User: What surface does this antibody Fv cover on its target, a bacterial DUF6429 domain-containing protein?

Target sequence: MPIDAAVLALLRLTLHDGRRAWKGFDWDIMDRLHRKGWITDPVGKAKSFAFTDEGLERSEQLLQQLFGKGDEPET

Starting Fv: VH: QVQLVQSGAEVKKPGSSVKVSCKASGGTKRVYFMHWVRQAPGQGLEWMGGIVPLVGLTDYNQRFKGRVTITADESTSTAYMELSSLRSEDTAVYYCARLELFVDSGSLRIYWGQGTLVTVSS VL: DIVMTQTPLSLSVTPGQPASISCRSSQSVVGNNPLNSLHWYLQKPGQSPQLLIYFISNRASGVPDRFSGSGSGTDFTLKISRVEAEDVGVYYCMQLILLIQTFGQGTKLEIK

In silico complex, binder last:
Amino acid sequence: MPIDAAVLALLRLTLHDGRRAWKGFDWDIMDRLHRKGWITDPVGKAKSFAFTDEGLERSEQLLQQLFGKGDEPET
Amino acid sequence: QVQLVQSGAEVKKPGSSVKVSCKASGGTKRVYFMHWVRQAPGQGLEWMGGIVPLVGLTDYNQRFKGRVTITADESTSTAYMELSSLRSEDTAVYYCARLELFVDSGSLRIYWGQGTLVTVSS
Amino acid sequence: DIVMTQTPLSLSVTPGQPASISCRSSQSVVGNNPLNSLHWYLQKPGQSPQLLIYFISNRASGVPDRFSGSGSGTDFTLKISRVEAEDVGVYYCMQLILLIQTFGQGTKLEIK
Repeated sequence: MPIDAAVLALLRLTLHDGRRAWKGFDWDIMDRLHRKGWITDPVGKAKSFAFTDEGLERSEQLLQQLFGKGDEPET
Repeated sequence: QVQLVQSGAEVKKPGSSVKVSCKASGGTKRVYFMHWVRQAPGQGLEWMGGIVPLVGLTDYNQRFKGRVTITADESTSTAYMELSSLRSEDTAVYYCARLELFVDSGSLRIYWGQGTLVTVSS
Repeated sequence: DIVMTQTPLSLSVTPGQPASISCRSSQSVVGNNPLNSLHWYLQKPGQSPQLLIYFISNRASGVPDRFSGSGSGTDFTLKISRVEAEDVGVYYCMQLILLIQTFGQGTKLEIK
């Protein structure tokens, strides 16, 4: 699992206001997500960034793959 | 469910290092988080750091200034915490904790190890 | 750095009476965000911590319904409607932000 894909999925867990999410990982990782076209420029004083259209779609797919159904134990 | 079993108690001299292991039985094969939290005698809980074992992503409490290294071995389902340059103030019970998040049900499951007493004395 | 402040730090309660513990964070908690979230633990004497309440108000498996959590933003409360002898221990709030865990100082609950 590439680290950037895992971080994108983790950031999706912070989704709010349609397409915004909270900053929180190392600058190098956030910059790579931006360069890949998945998030808006993380540079600035704001505590949040926005997912691009591609970022929203990709993060949703990864969220389901990593945190969705499958290995969840039944109670 | 998930059981976390930690390595046994240790007595260490100041200036040395300790490495505590935490072996999991059971649990999800997907993303989960392993954390280390310590508790000095009569004191509260202090987070030391965490790891996402799937990808090796780590973060640490800045108060330890690089004295803590957290690793994971997925093949043995074991996480490790190494604390270097030990001082008497590092005498504490060291806990591992495993966090499993399930977005479909909206649940969070957290499992704790039994704790490992590390005593630092001359 | 995030600061979590619990009040009171010590609480002595007659059995059957209610108890209330407050937790304030220097960093706002976002409601349905699993990676900026607020939880409560109980550590009974001689035991590891155990999850009591997650995501502000959800009881963990096996936790009696006399425990409830509430709050938003920076202010959170754990309530015990009727304290029982088995409830003794130290209660911690914890804010999870991504990988970072920040614990309150703890509140020691005793029976008088």

Expert: It covers a largely hydrophobic patch built from the target's helical residues Ile3, Ala6, Val7, Leu10, Leu13, Thr14, Leu66 and Phe67, together with Phe25 in a loop. The heavy chain also reaches the acidic tail around target Asp71 and Glu72. Numbering runs sequentially along each chain, without an antibody scheme. The structures, and whether each change helps or hurts binding, are computed predictions that no measurement has confirmed.

User: What does light-chain Gln27Tyr do as a first step?

Expert: It ranks lower than the starting design, which remains the incumbent. In CDR-L1, the glutamine only grazes target Lys47, and the tyrosine only grazes target Trp22. The aromatic ring seems to find too little surface to bury itself against.

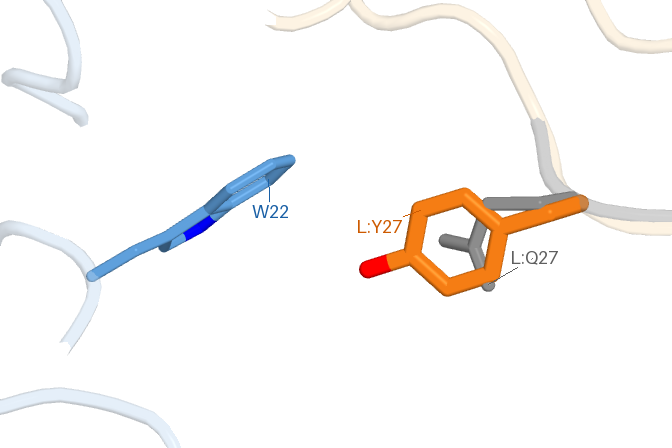
Light-chain Gln27Tyr near target Trp22, with the old binder laid onto the new pose, the old side chain in gray, the new one in orange and the target in blue. Dashes in these pictures mark polar contacts in a single prediction; some don't hold up in repeat predictions, and the text doesn't count them.

User: And light-chain Asn36Gly?

Expert: It comes out ahead in the prediction and becomes the incumbent. Neither residue at this CDR-L1 position holds a contact with the target, and heavy-chain Arg30 loses its hydrogen bond to the backbone of target Gln65, so the contacts do not explain the gain. Glycine allows backbone angles that other residues resist, which may help the loop settle.

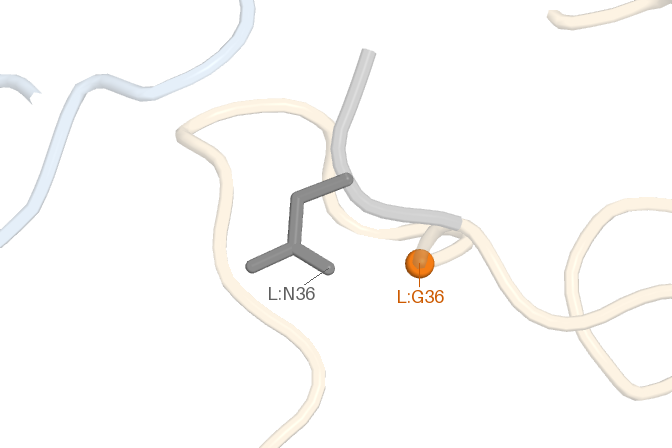
Light-chain Asn36Gly, with the old binder overlaid on the new pose and no target residue near enough to draw.

User: How does light-chain Ile97Leu fare?

Expert: It ranks about level, so the isoleucine stays. This CDR-L3 residue rests against target Trp22, whereas leucine just brushes target Thr14. That particular contact with Trp22 appears to be dispensable.

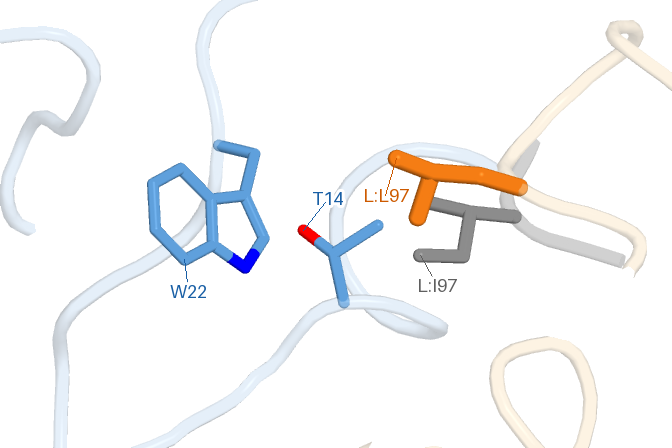
Light-chain Ile97Leu with target Thr14 and Trp22.

User: What about light-chain Leu99Ile, in the same loop?

Expert: That comes out behind the incumbent. Leucine's light touch on target Phe25 disappears, and heavy-chain Leu57 loses its packing against target Val7. Moving the branch closer to the backbone may disturb the fit where both chains meet the hydrophobic patch.

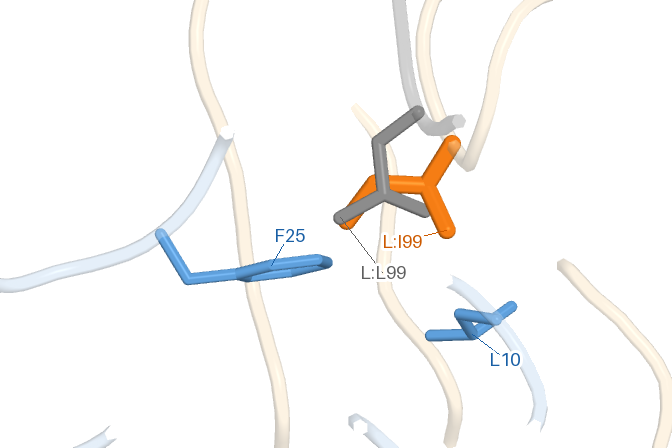
Light-chain Leu99Ile with target Leu10 and Phe25.

User: What happens with light-chain Ser28Asn?

Expert: The ranking is essentially unchanged, and the change is not kept. Neither polar side chain engages the target from this spot in CDR-L1. Neighbouring light-chain Val29 picks up a contact with target Trp22, without evident benefit.

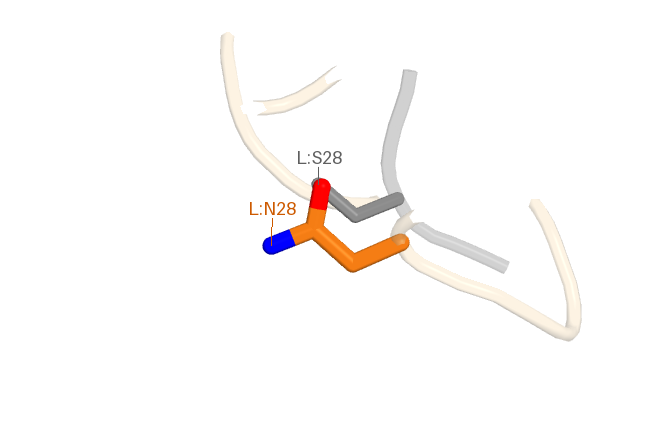
Light-chain Ser28Asn, with no target residue close enough to show.

User: And heavy-chain Phe33Met?

Expert: It roughly ties with the incumbent, which keeps its phenylalanine. The CDR-H1 ring lies against target Leu10 and Phe67, while methionine makes no lasting contact. The contacts leave it unclear why that loss is tolerated.

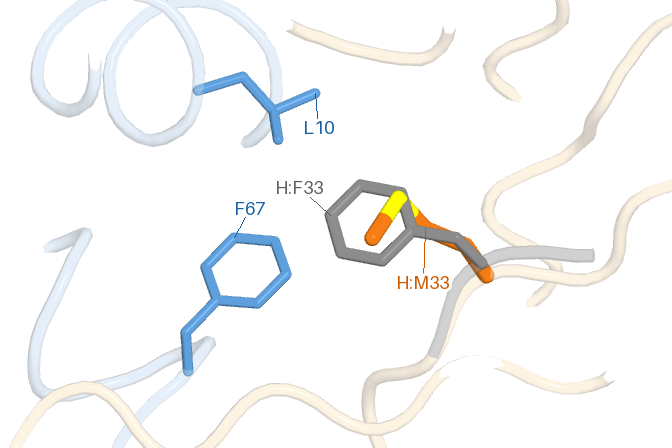
Heavy-chain Phe33Met with target Leu10 and Phe67.

User: Where does heavy-chain Arg30Lys land?

Expert: About level, so arginine is retained. In the incumbent, this CDR-H1 arginine hydrogen-bonds to the backbone of target Phe67 and Lys69. Lysine lets go of the target, while light-chain Leu99 gains packing against target Phe25. Either the effects offset each other, or those hydrogen bonds are worth little in competition with water.

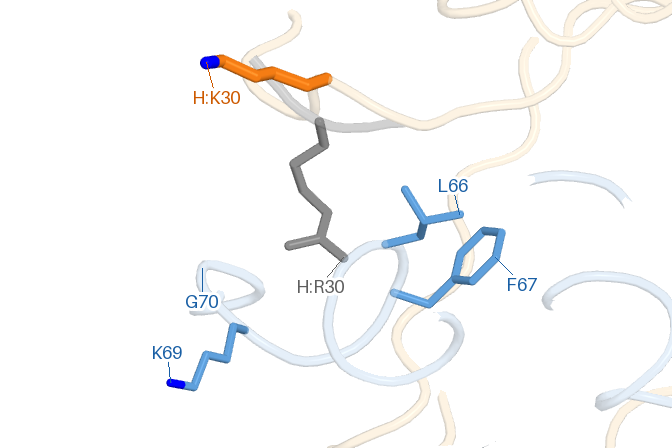
Heavy-chain Arg30Lys with target Leu66, Phe67, Lys69 and Gly70.

User: What does light-chain Pro34Tyr do?

Expert: It ranks far higher, giving a new incumbent that also carries light-chain Gly36. The CDR-L1 proline touches target Leu13 in the starting design but has no stable contact once the glycine is present. Tyrosine packs against Leu13 and forms a backbone-to-backbone hydrogen bond with it. Light-chain Leu35 also gains packing against target Leu10, as does light-chain Leu99 against target Phe25.

Proline restricts the backbone and has no amide hydrogen to donate, so the gain may owe as much to removing proline as to adding the aromatic ring.

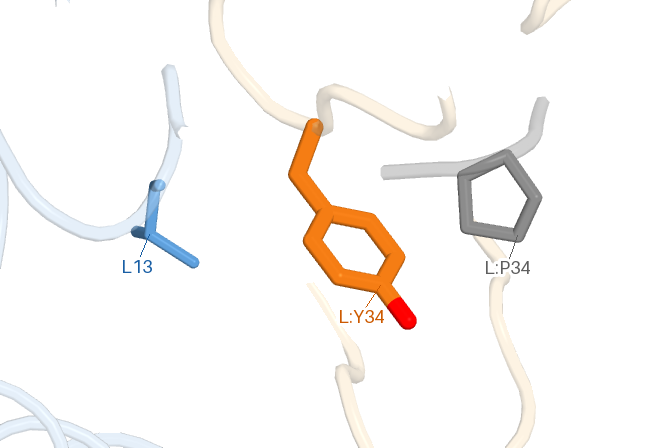
Light-chain Pro34Tyr with target Leu13, the old binder overlaid on the new pose.

User: How about heavy-chain Arg109Glu?

Expert: It falls behind in the prediction. The CDR-H3 arginine skims target Thr75, and glutamate has no settled contact. Elsewhere, heavy-chain Lys29 gains a salt bridge and heavy-chain Arg30 a backbone hydrogen bond, both with target Asp71, and heavy-chain Leu54 meets target Met1. Placing a negative charge near the acidic tail may outweigh those additions.

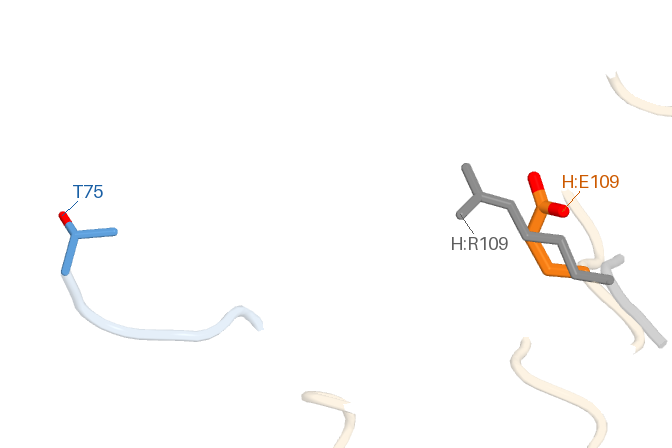
Heavy-chain Arg109Glu with target Thr75.

User: What comes of light-chain Leu35Val?

Expert: It ranks lower than the incumbent. This CDR-L1 leucine packs against target Leu10 and Leu13, and its backbone hydrogen-bonds to that of Leu13. Valine touches target Leu13 and Thr14 but loses Leu10 and the hydrogen bond. Light-chain Tyr34 loses its own backbone bond to Leu13, and light-chain Asn33 leaves Thr14.

New contacts from heavy-chain Leu54 to target Met1 and from heavy-chain Val103 to target Leu63 do not make up the difference. The shorter, beta-branched side chain probably seats the loop less well.

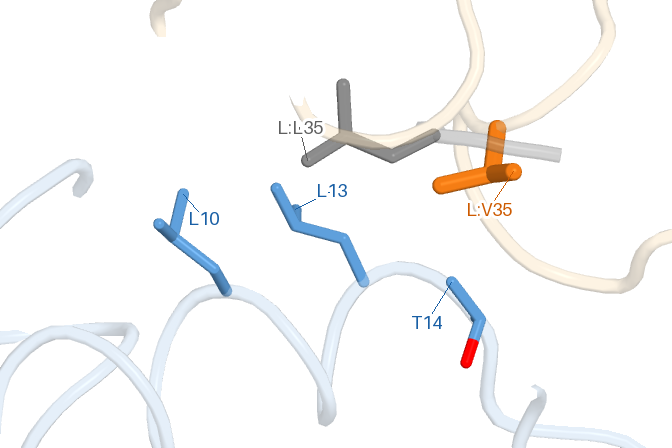
Light-chain Leu35Val with target Leu10, Leu13 and Thr14.

User: And heavy-chain Phe33Trp?

Expert: This step comes out behind. Tryptophan keeps phenylalanine's contacts with target Leu10 and Phe67 and adds Leu13, while heavy-chain Phe102 gains packing against target Pro73. Those contacts do not account for the drop. Since methionine is tolerated here, the larger ring system may simply be too bulky.

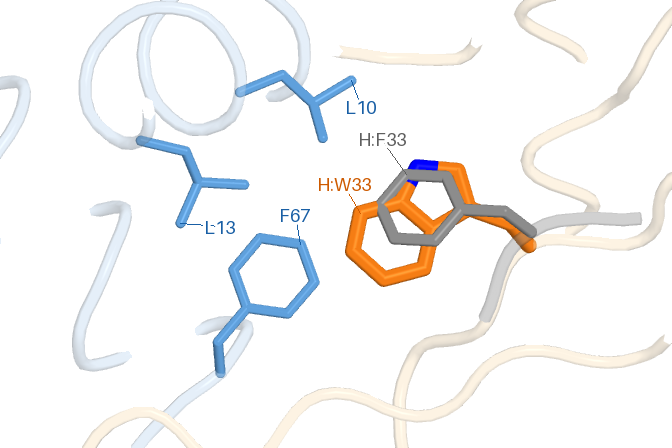
Heavy-chain Phe33Trp with target Leu10, Leu13 and Phe67.

User: How does heavy-chain Val103Asp compare?

Expert: It ranks far lower. The CDR-H3 valine sits against target Phe67. With aspartate, the prediction cannot place the binder reliably, so its new contacts are unknown. A likely cause is the cost of stripping water from a charged group beside a hydrophobic surface.

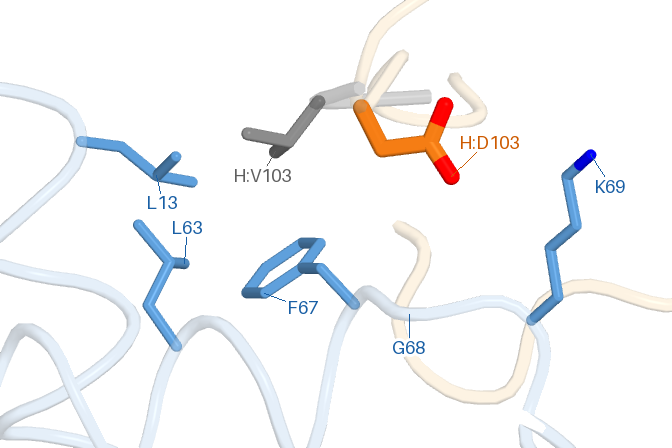
Heavy-chain Val103Asp with target Leu13, Leu63, Phe67, Gly68 and Lys69.

User: What about heavy-chain Arg109Thr?

Expert: It comes out about even, and the incumbent stands. Threonine gives up arginine's faint contact with target Thr75. Packing also lapses between heavy-chain Phe33 and target Phe67, heavy-chain Asp104 and target Gly68, and light-chain Leu98 and target Leu10, at no clear cost. Because a neutral residue is tolerated, glutamate's penalty probably reflects its negative charge more than the loss of arginine.

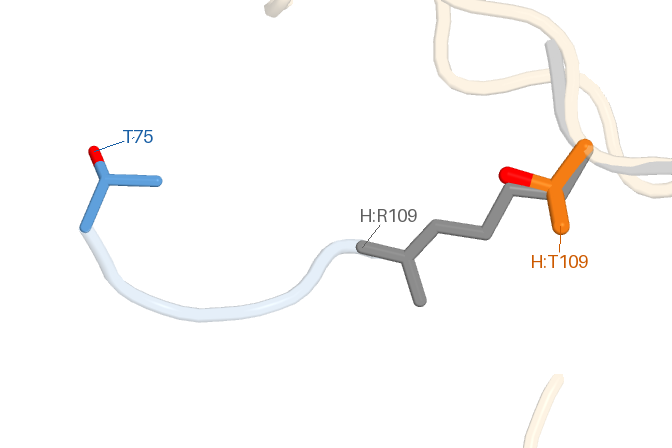
Heavy-chain Arg109Thr with target Thr75.

User: What is the effect of light-chain Val30Glu?

Expert: The design ranks lower. Valine in CDR-L1 lies against target His16, whereas glutamate only brushes target Trp22, and light-chain Leu35 loses its hold on target Leu10. A compact nonpolar side chain may support this loop better than a long, charged one.

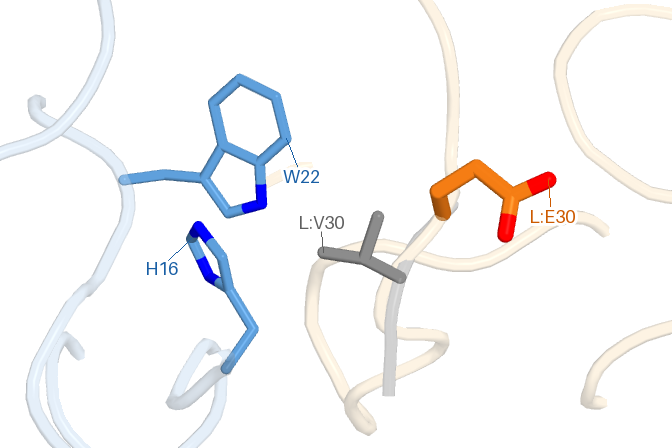
Light-chain Val30Glu with target His16 and Trp22.

User: And heavy-chain Thr28Lys?

Expert: It comes out behind the incumbent. The CDR-H1 threonine has no regular partner on the target, while lysine lies against target Asp71 and forms a salt bridge with it. However, light-chain Tyr34 loses its backbone hydrogen bond to target Leu13. A salt bridge to a probably mobile tail may be too small a return for that loss.

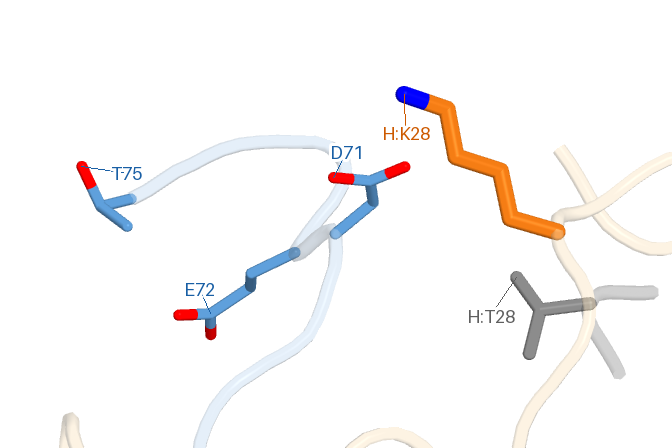
Heavy-chain Thr28Lys with target Asp71, Glu72 and Thr75.

User: What does light-chain Gly36Asn do?

Expert: Restoring the asparagine ranks far lower, so glycine stays. Glycine grazes target Leu13 and asparagine grazes target Thr14, a difference too small to explain the result. Glycine is favored with either proline or tyrosine at light-chain position 34, which suggests an effect on the shape of CDR-L1.

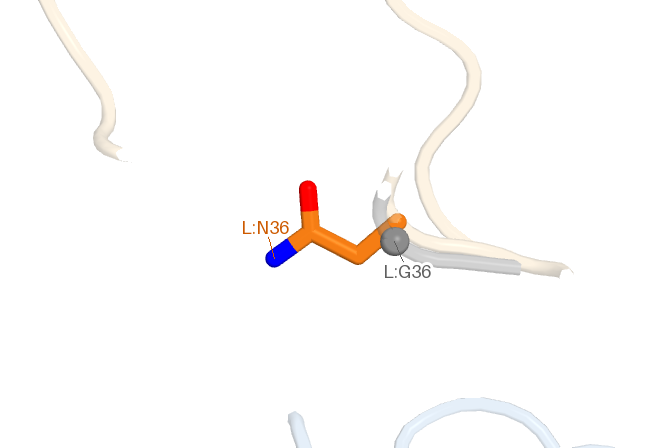
Light-chain Gly36Asn, with no target residue near enough to draw.

User: Which design is best overall?

Expert: The one carrying light-chain Asn36Gly + Pro34Tyr. It ranks far higher than the start, and its interface is predicted with moderate confidence.

Final Fv: VH: QVQLVQSGAEVKKPGSSVKVSCKASGGTKRVYFMHWVRQAPGQGLEWMGGIVPLVGLTDYNQRFKGRVTITADESTSTAYMELSSLRSEDTAVYYCARLELFVDSGSLRIYWGQGTLVTVSS VL: DIVMTQTPLSLSVTPGQPASISCRSSQSVVGNNYLGSLHWYLQKPGQSPQLLIYFISNRASGVPDRFSGSGSGTDFTLKISRVEAEDVGVYYCMQLILLIQTFGQGTKLEIK

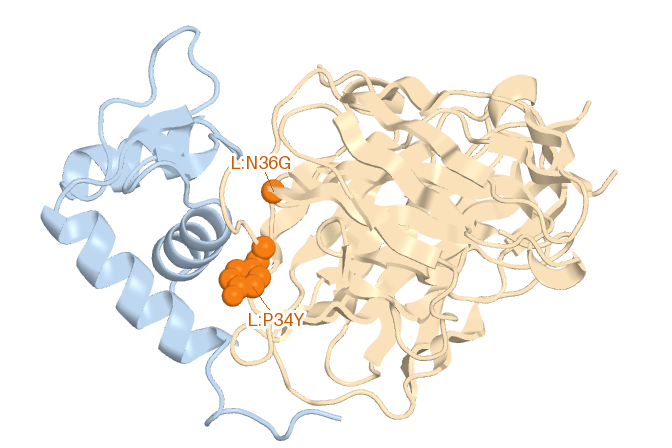
The whole final complex, with the target pale blue, the binder pale orange and light-chain Asn36Gly + Pro34Tyr marked by orange spheres.

User: So what does this target want from a binder?

Expert: The predictions favor nonpolar cover for its hydrophobic patch, with CDR-L1 hydrogen-bonded to the backbone of target Leu13. In that light-chain loop they prefer tyrosine over proline at 34, leucine's reach at 35, glycine at 36 and a compact nonpolar residue at 30. Light-chain Leu98 covers target Leu10, Leu11, Thr14 and Phe25, and light-chain Leu99 joins it on Phe25.

On the heavy-chain side, they favor a hydrophobic residue such as Val103 against target Phe67. Heavy-chain Val31, Val55, Leu57 and Leu101 add nonpolar packing, though like light-chain Leu98 they are untested by any change. Heavy-chain position 33 accepts phenylalanine or methionine.

The predictions disfavor acidic residues at heavy-chain 103 and 109 and light-chain 30, beta-branched replacements for light-chain Leu35 and Leu99, and added aromatic bulk at heavy-chain 33 or light-chain 27. Designs that gain a salt bridge to the target's tail still rank lower, so the predictions put the fit around target Leu10, Leu13 and Phe67 first.